# Mutating a nanobody against an HPr domain-containing protein

The starting design is a 120-residue nanobody that rests its three CDR loops and part of its framework on a largely helical face of an HPr domain-containing protein from a Planctomycetaceae bacterium. Every structure and binding effect here is computed, not measured.

Target sequence: MEPLPSTMFVKQETVCRRIVVVNMENGLHLVPCSRIAQTASKFECAIQITKDDNTVDAKNIFDLMTLNAVNGASLTIQAKGDGAEQLVAALVNLFDTNFAEE

Starting nanobody: QVQLQESGGGLVQAGGSLRLSCAASGSTSLIQIMGWYRQAPGKEREFVAGIFRDGTTYYADSVKGRFTISRDNDTVYLQMNSLKPEDTAVYYCAAIAAISANSPRHQLYWGQGTQVTVSS

Backbone model:
């Protein structure tokens, strides 16, 4: 088995994935979707949200609205690239606080 | 019912500017957000920019700093500066409107599209 050369470095794409649950009577309506898109747009990395088989770009407010995620829905948040962990953490925090105002 | 009418598309050289307009009519008091998508040949429709009733704005990363969305009553504008050939697409106005004044449920409306062509 040949050892890998120390000078041949291939940058690995960072992928971060978390599952969150919608805990709001009116579901993922305009206000929480707005907060998601605004937060995601602060980062350069790619970010998607999946409900069942429907995957949308989390920076796209209109696509987020099409998820039709009701109270109790499970969503998978996945980001790829530099800053992926920070972006996912920021979105998870929104869900964990039920999109409460500061 | 909401109807959307786009205008302002056309041909422009790279580095140039265009201003798109989208006039909403019908049950416009129920509209909560308006915005723009675009679709280039052979590609899927992609989000460009959106604006909420309260003035909050959102932009795709590819257009930040170059495009500005604004709203005057029931008309939304997209000011497109520093245009690039990759901005060539059909631009569609979109609106999200509540089903009724007291409902959190929404319906999505689309305009007919306006062509933007950026020559190099």
């Amino acid at each position: 088995m040949e050892p890998l050369p120390s000078t041949m470095f291939v940058k690995q794409e960072t992928v971060c994935r978390r599952i969150v649950v919608v805990n709001m009577e009116n579901g993922l309506h305009l206000v929480p979707c707005s907060r998601i898109a605004q937060t995601a747009s602060k980062f350069e990395c790619a970010i998607q949200i999946t409900k069942d088989d429907n995957t949308v770009d989390a920076k796209n407010i209109f696509d987020l609205m099409t998820l039709n995620a009701v109270n109790g829905a499970s969503l998978t948040i996945q980001a790829k690239g530099d800053g992926a962990e920070q972006l996912v953490a920021a979105l998870v925090n929104l869900f964990d606080t039920n999109f409460a105002e500061e | 019912q909401v109807q959307l009418q786009e205008s302002g598309g056309g041909l422009v050289q790279a580095g140039g500017s265009l201003r798109l307009s989208c006039a909403a009519s019908g049950s416009t008091s129920l509209i909560q957000i308006m915005g723009w998508y675009r679709q280039a040949p052979g590609k899927e429709r992609e989000f460009v920019a959106g604006i909420f009733r309260d003035g909050t704005t959102y932009y795709a990363d590819s257009v930040k700093g170059r495009f500005t969305i604004s709203r005057d009553n029931d008309t939304v504008y997209l000011q497109m500066n520093s245009l690039k050939p990759e901005d060539t697409a059909v631009y569609y106005c979109a609106a999200i409107a509540a089903i009724s004044a007291n409902s959190p449920r929404h319906q999505l409306y689309w305009g007919q599209g306006t062509q933007v062509t950026v020559s190099s």

Numbering runs sequentially along each chain, not by an antibody scheme. The binder's Ile33, Tyr37, Phe47, Ala94, Ile96 and Leu108 surround target Phe62, while its Phe52 and Tyr58 lie along the target's helical stretch from Leu30 to Gln38. Each step mutates the parent, meaning the best design so far, and headings name binder residues.

## Step 1: leucine in place of Phe52, valine in place of Ile96, glutamate in place of Arg105

Q: In CDR2, Phe52 touches target Leu30, Ser34 and Ile61. In CDR3, Ile96 meets target Phe62 and Met65, and Arg105 grazes target Asn68. After these mutations, how well does the nanobody bind?

A: Better, by prediction, and it becomes the parent. Leu52 keeps only target Leu30, Val96 keeps both partners, and Glu105 settles against target Asn68. Binder Ile33 gains target Leu30 and Met65, and the backbone of binder His106 hydrogen-bonds to target Asn68, though binder Pro104 leaves target Asn26. Smaller side chains may let neighbours sit closer.

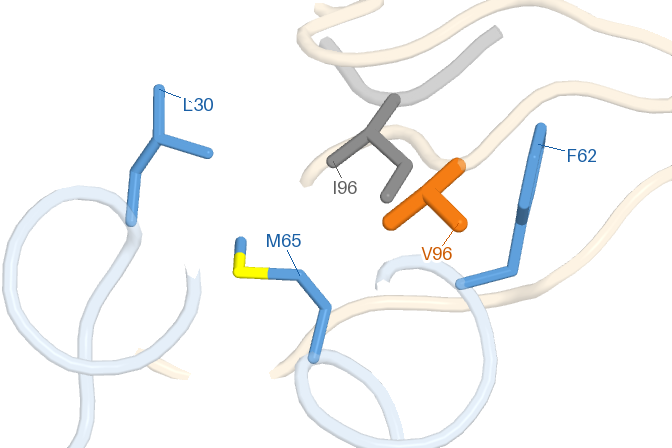
Valine (orange) in place of Ile96 (gray), with target Leu30, Phe62 and Met65 (blue). Here and below, any dashes link polar atoms that lie close in one sampled model; a bond that most other predictions lack is treated as absent in the text.

## Step 2: tyrosine in place of Leu52, tryptophan in place of Ala95

Q: Leu52 rests on target Leu30, and CDR3's Ala95 brushes target Phe62. Do these aromatics strengthen binding?

A: No, predicted binding gets much weaker. No reliable pose emerges, so crowding by the rings is only a guess.

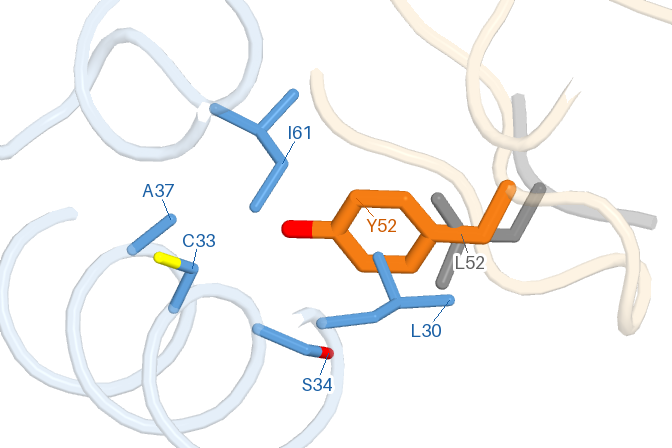
Tyrosine in place of Leu52, overlaid on the parent's pose near target Leu30, Ser34 and Ile61.

## Step 3: valine in place of Gly50, leucine in place of Ala95

Q: CDR2's Gly50 and CDR3's Ala95 only just reach target Phe62. Is this variant worth synthesizing for tighter binding?

A: No, it is predicted to bind far worse, and its placement is uncertain. One or both sites may lack room for branched side chains.

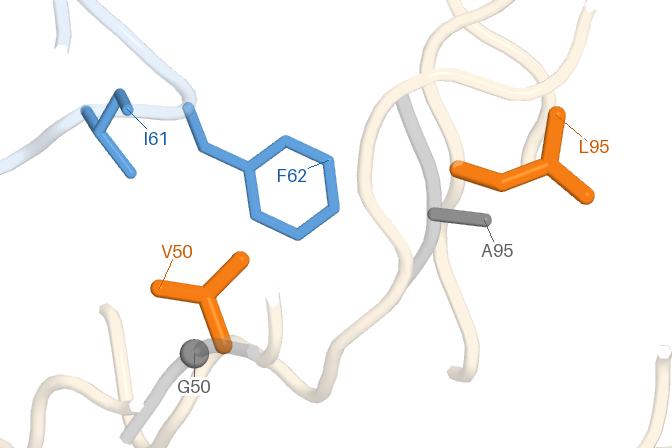
Valine in place of Gly50 and leucine in place of Ala95, with target Ile61 and Phe62.

## Step 4: serine in place of Gly35, phenylalanine in place of Tyr58, aspartate in place of Glu105

Q: CDR1's Gly35 grazes target Phe62. Tyr58 lies against target Ser34, Ala37, Gln38 and Ile61, hydrogen-bonding to the serine, and Glu105 touches target Asn68. How well does this variant bind?

A: Far less well, the prediction says. Without a dependable structure, contacts cannot show which mutation is responsible.

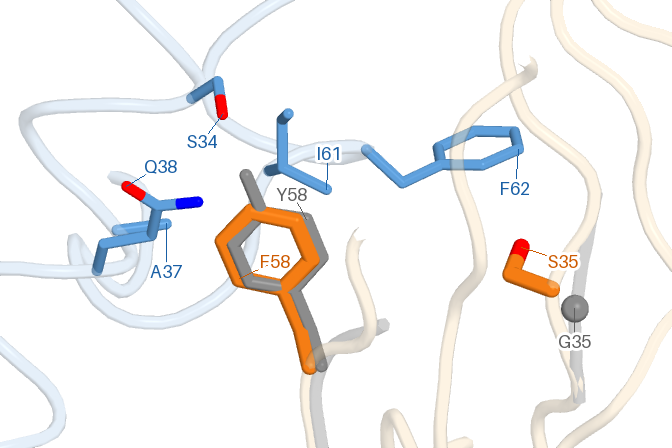
Phenylalanine in place of Tyr58 and serine in place of Gly35, with target Ser34, Gln38 and Phe62.

## Step 5: tryptophan in place of Leu108

Q: CDR3's Leu108 leans on target Phe62. Does tryptophan strengthen binding?

A: No, computed binding weakens. Trp108 touches target Phe62 and Thr66, but binder Tyr37 and Tyr58 lose hydrogen bonds to target Asn60 and Ser34, respectively, and binder Asp61 loses its salt bridge to target Lys59. The bulky ring may lever these apart.

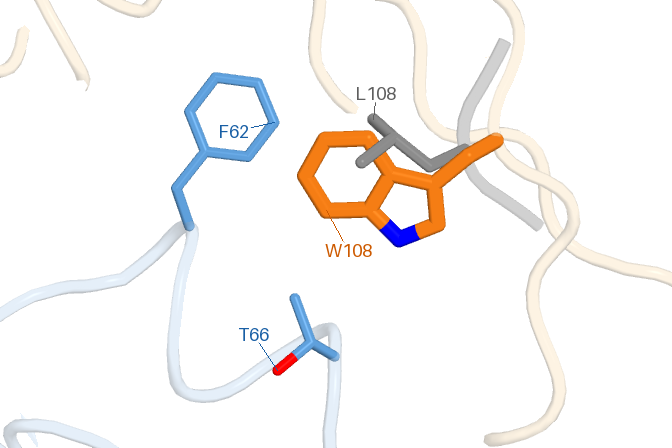
Tryptophan in place of Leu108 near target Phe62 and Thr66, with the parent overlaid on the new pose.

## Step 6: isoleucine in place of Gln32, methionine in place of Ala95

Q: CDR1's Gln32 skims target Leu30 and Met65, as Ala95 does target Phe62. Is this variant worth making for tighter binding?

A: No, it is expected to bind worse. Ile32 engages target Met65, but binder Val96 loses that contact, and Met95 still hardly reaches target Phe62. The methionine may add bulk without useful packing.

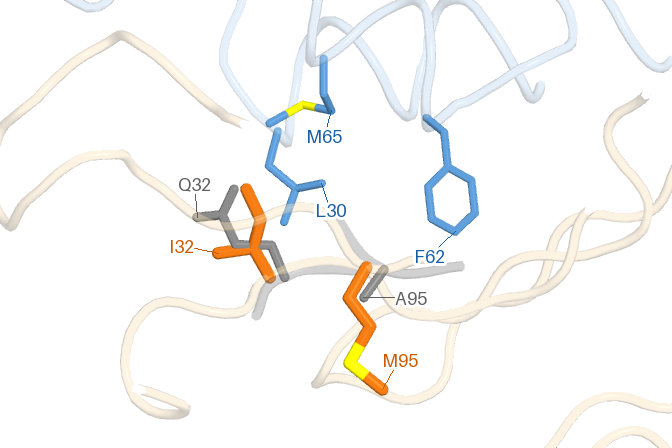
Isoleucine in place of Gln32 and methionine in place of Ala95, with target Leu30, Phe62 and Met65.

## Step 7: methionine in place of Gly35

Q: Gly35 makes only glancing contact with target Phe62. With methionine there, how well does the nanobody bind?

A: Less well, as modelled. Met35 presses on target Phe62 and the pose shifts. Binder Tyr37 and Leu52 gain contacts, but Tyr37 loses its bond to target Asn60, and binder Ile33 leaves target Ile61 and Met65. Glycine probably leaves space that the target's ring needs.

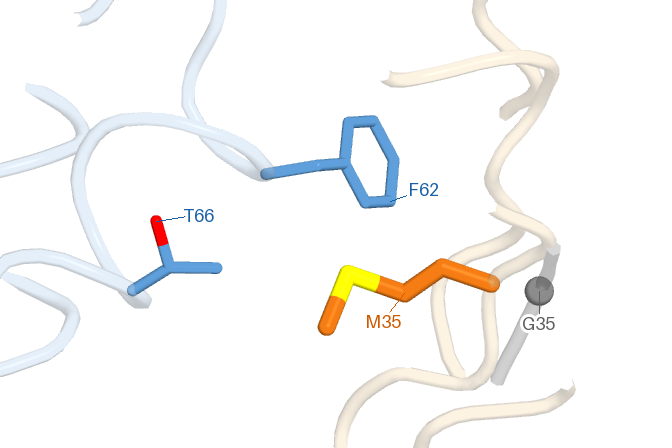
Methionine in place of Gly35 near target Phe62 and Thr66, with the parent overlaid on the new pose.

## Step 8: phenylalanine in place of Tyr58

Q: Tyr58 hydrogen-bonds to target Ser34 and covers it along with target Ala37, Gln38 and Ile61. Does removing just its hydroxyl strengthen binding?

A: Yes, predicted binding strengthens greatly, making this the parent. Phe58 keeps the packing without the hydrogen bond. Stripping water from the hydroxyl may cost more than that bond repays. Step 4's loss now points toward Ser35, Asp105 or both in the binder.

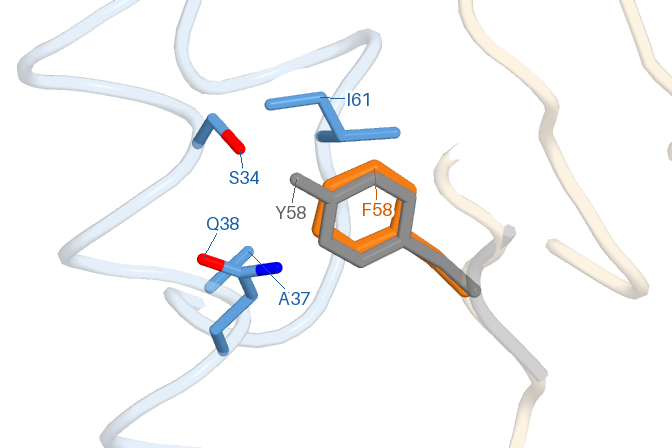
Phenylalanine in place of Tyr58, with target Ser34, Ala37, Gln38 and Ile61.

## Step 9: valine in place of Gly35, isoleucine in place of Phe58, methionine in place of Leu108

Q: Gly35 grazes target Phe62, Leu108 rests on it, and Phe58 covers target Ser34, Ala37, Gln38 and Ile61. Is this variant worth synthesizing for tighter binding?

A: No, predicted binding is far worse, with no trustworthy pose. Valine may crowd the target's ring, or isoleucine may poorly replace a flat aromatic face.

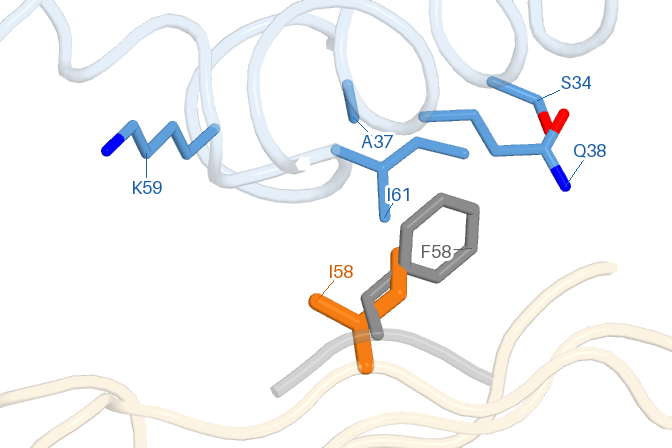
Isoleucine in place of Phe58, with target Ser34, Ala37, Gln38 and Ile61.

## Step 10: methionine in place of Gly50, glycine in place of Ala95

Q: Both old residues lightly touch target Phe62. With one enlarged and one shrunk, how well does the nanobody bind?

A: Much less well, by prediction, and no clear pose forms. Met50 might obstruct the target, while Gly95 might loosen CDR3.

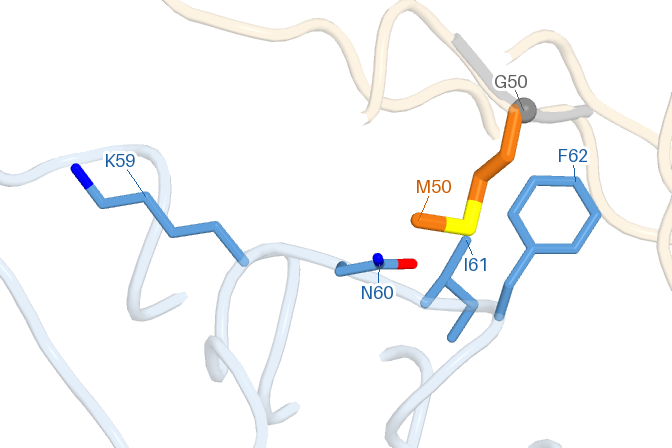
Methionine in place of Gly50, overlaid on the parent's pose near target Asn60, Ile61 and Phe62.

## Step 11: valine in place of Ile33, arginine in place of Pro104

Q: CDR1's Ile33 contacts target Leu30, Ile61, Phe62 and Met65, while CDR3's Pro104 brushes target Asn68. Do these mutations strengthen binding?

A: Yes, modelled binding strengthens, and both carry forward. Val33 retains target Ile61 and Phe62, and binder Gln32 gains target Met65. Arg104 lies against target Asn26, hydrogen-bonding to it and to the backbone of target Glu25. Arginine's reach and hydrogen-bond donors plausibly suit this loop, though neither mutation is tested alone.

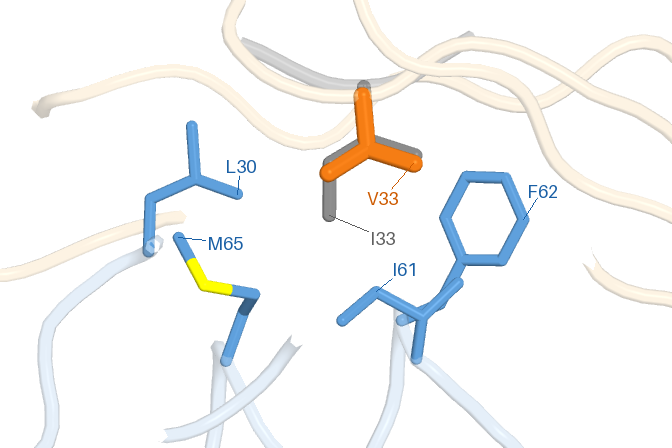
Valine in place of Ile33, with target Leu30, Ile61, Phe62 and Met65.

## Step 12: tyrosine in place of Phe58

Q: Phe58 sits on target Ser34, Ala37, Gln38 and Ile61. Is the tyrosine version of this parent worth making for tighter binding?

A: No, it is predicted to bind worse. The hydrogen bond to target Ser34 returns with the same packing partners, again suggesting that the hydroxyl costs more than it earns.

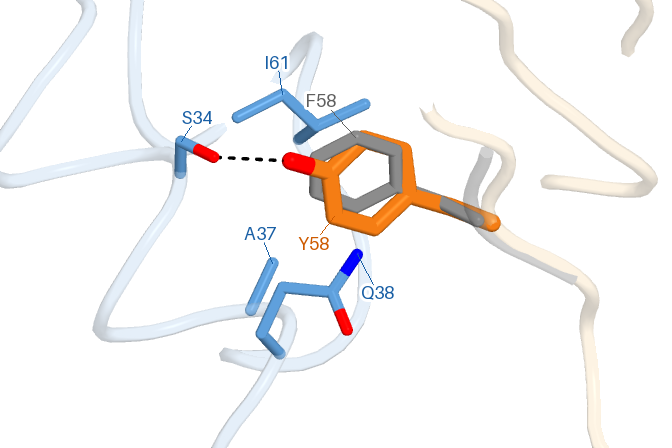
Tyrosine in place of Phe58, with target Ser34, Ala37, Gln38 and Ile61.

## Step 13: phenylalanine in place of Gly35, histidine in place of Arg104, leucine in place of His106

Q: Gly35 skims target Phe62, and Arg104 bonds to target Glu25 and Asn26. His106 touches target Met65 and bonds through its backbone to target Asn68. How well does this variant bind?

A: Far less well, as computed. The pose is unresolved, but a ring at binder position 35 could compete for space with target Phe62.

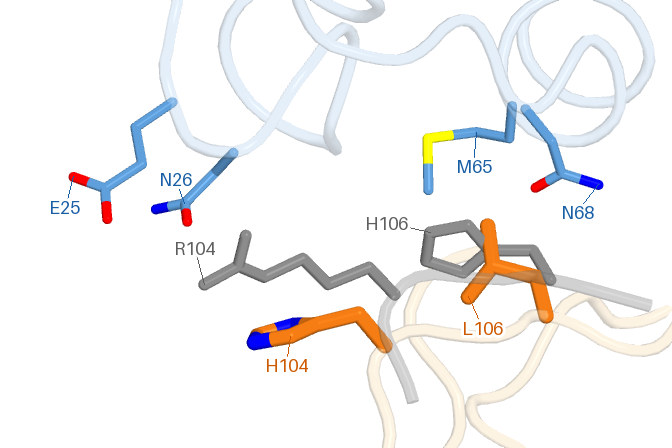
Leucine in place of His106 and histidine in place of Arg104, overlaid on the parent's pose near target Glu25, Asn26, Met65 and Asn68.

## Step 14: isoleucine in place of Val33, glycine in place of Arg104, glutamine in place of His106

Q: Val33 meets target Ile61 and Phe62, Arg104 holds target Glu25 and Asn26, and His106 contacts target Met65 and Asn68. Do these mutations strengthen binding?

A: No, expected binding weakens. Ile33 regains target Leu30 and Met65, and Gln106 preserves histidine's contacts, but Gly104 merely grazes target Asn68. Losing arginine's hydrogen bonds is the likeliest cause.

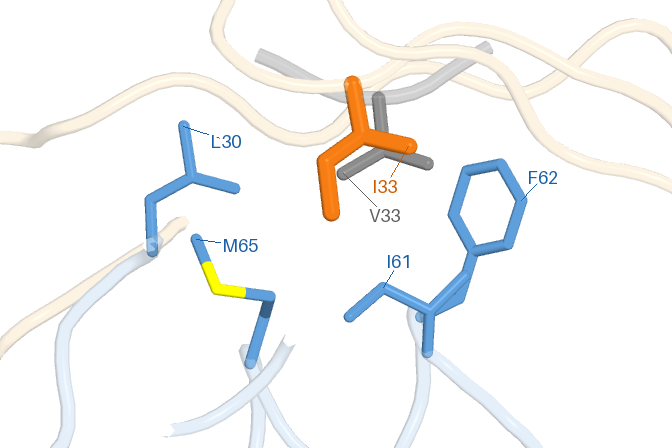
Isoleucine in place of Val33, with target Leu30, Ile61, Phe62 and Met65.

## Step 15: lysine in place of Phe58

Q: Phe58 spans target Ser34, Ala37, Gln38 and Ile61. Is the lysine variant worth synthesizing for tighter binding?

A: No, it is predicted to bind far worse. The nanobody docks differently, with Lys58 touching target Met65 and hydrogen-bonding to that residue's backbone and to target Asn68. The original uncharged patch probably accommodates a charge poorly.

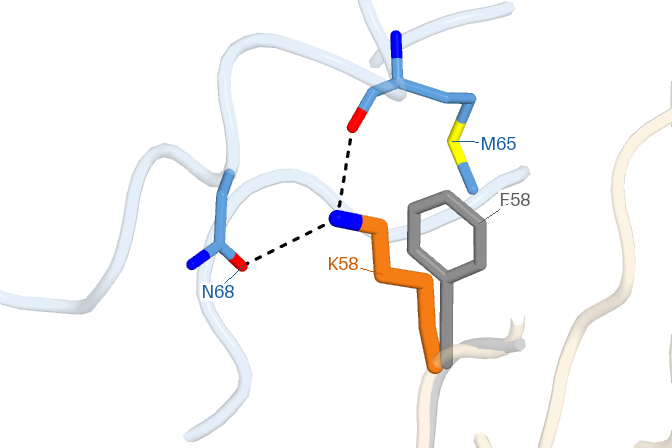
Lysine in place of Phe58 near target Met65 and Asn68, with the parent overlaid on the new pose.

## Step 16: isoleucine in place of Gln32

Q: Gln32 now rests on target Leu30 and Met65. After this mutation, how well does the nanobody bind?

A: About as well as before, by prediction, so the parent stays. Ile32 keeps both partners. Binder Val96 gains target Thr66 and binder His106 bonds to the backbone of target Met65, without evident benefit. This hints that binder Met95 causes step 6's loss, although the parents differ.

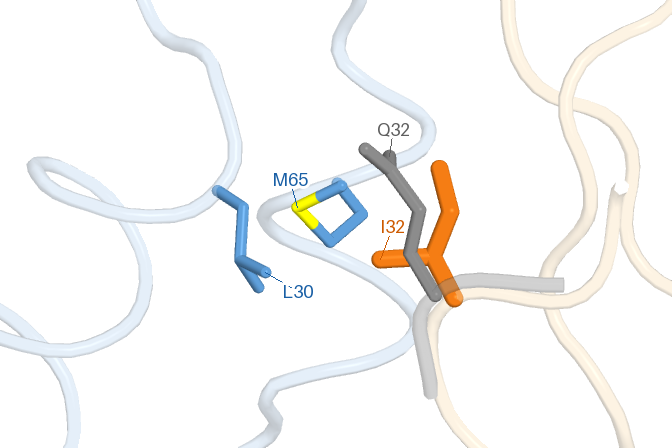
Isoleucine in place of Gln32, with target Leu30 and Met65.

## The resulting design

The best design comes from step 11 and carries Val33, Leu52, Phe58, Val96, Arg104 and Glu105. It is predicted to bind far better than the start, with a confidently modelled interface.

Final nanobody: QVQLQESGGGLVQAGGSLRLSCAASGSTSLIQVMGWYRQAPGKEREFVAGILRDGTTFYADSVKGRFTISRDNDTVYLQMNSLKPEDTAVYYCAAVAAISANSREHQLYWGQGTQVTVSS

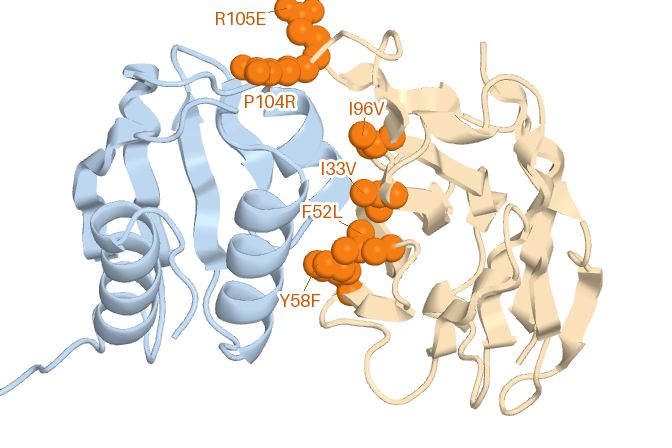
The final complex, with the target pale blue, the binder pale orange and side chains that differ from the start as orange spheres.

## What this target wants from a binder

The predictions favor a hydrophobic pocket for target Phe62, lined by binder Val33, Tyr37, Phe47, Ala94, Val96 and Leu108. Nearby, they favor keeping binder Gly35, Gly50 and Ala95. Every variant altering them fares worse, though only position 35 is tested alone.

At binder position 58, they favor a nonpolar ring against target Ser34, Ala37, Gln38 and Ile61. Leucine at 52, beside target Leu30, and arginine at 104, reaching target Glu25 and Asn26, also feature in the favored design, but each arrives with other mutations. That design keeps polar links from binder Tyr37 to target Asn60 and Asp63, from binder Asp61 to target Lys59, and from the backbone of binder His106 to target Asn68.

The predictions argue against a hydroxyl or positive charge at binder position 58, tryptophan at 108, and added bulk at the small residues around target Phe62.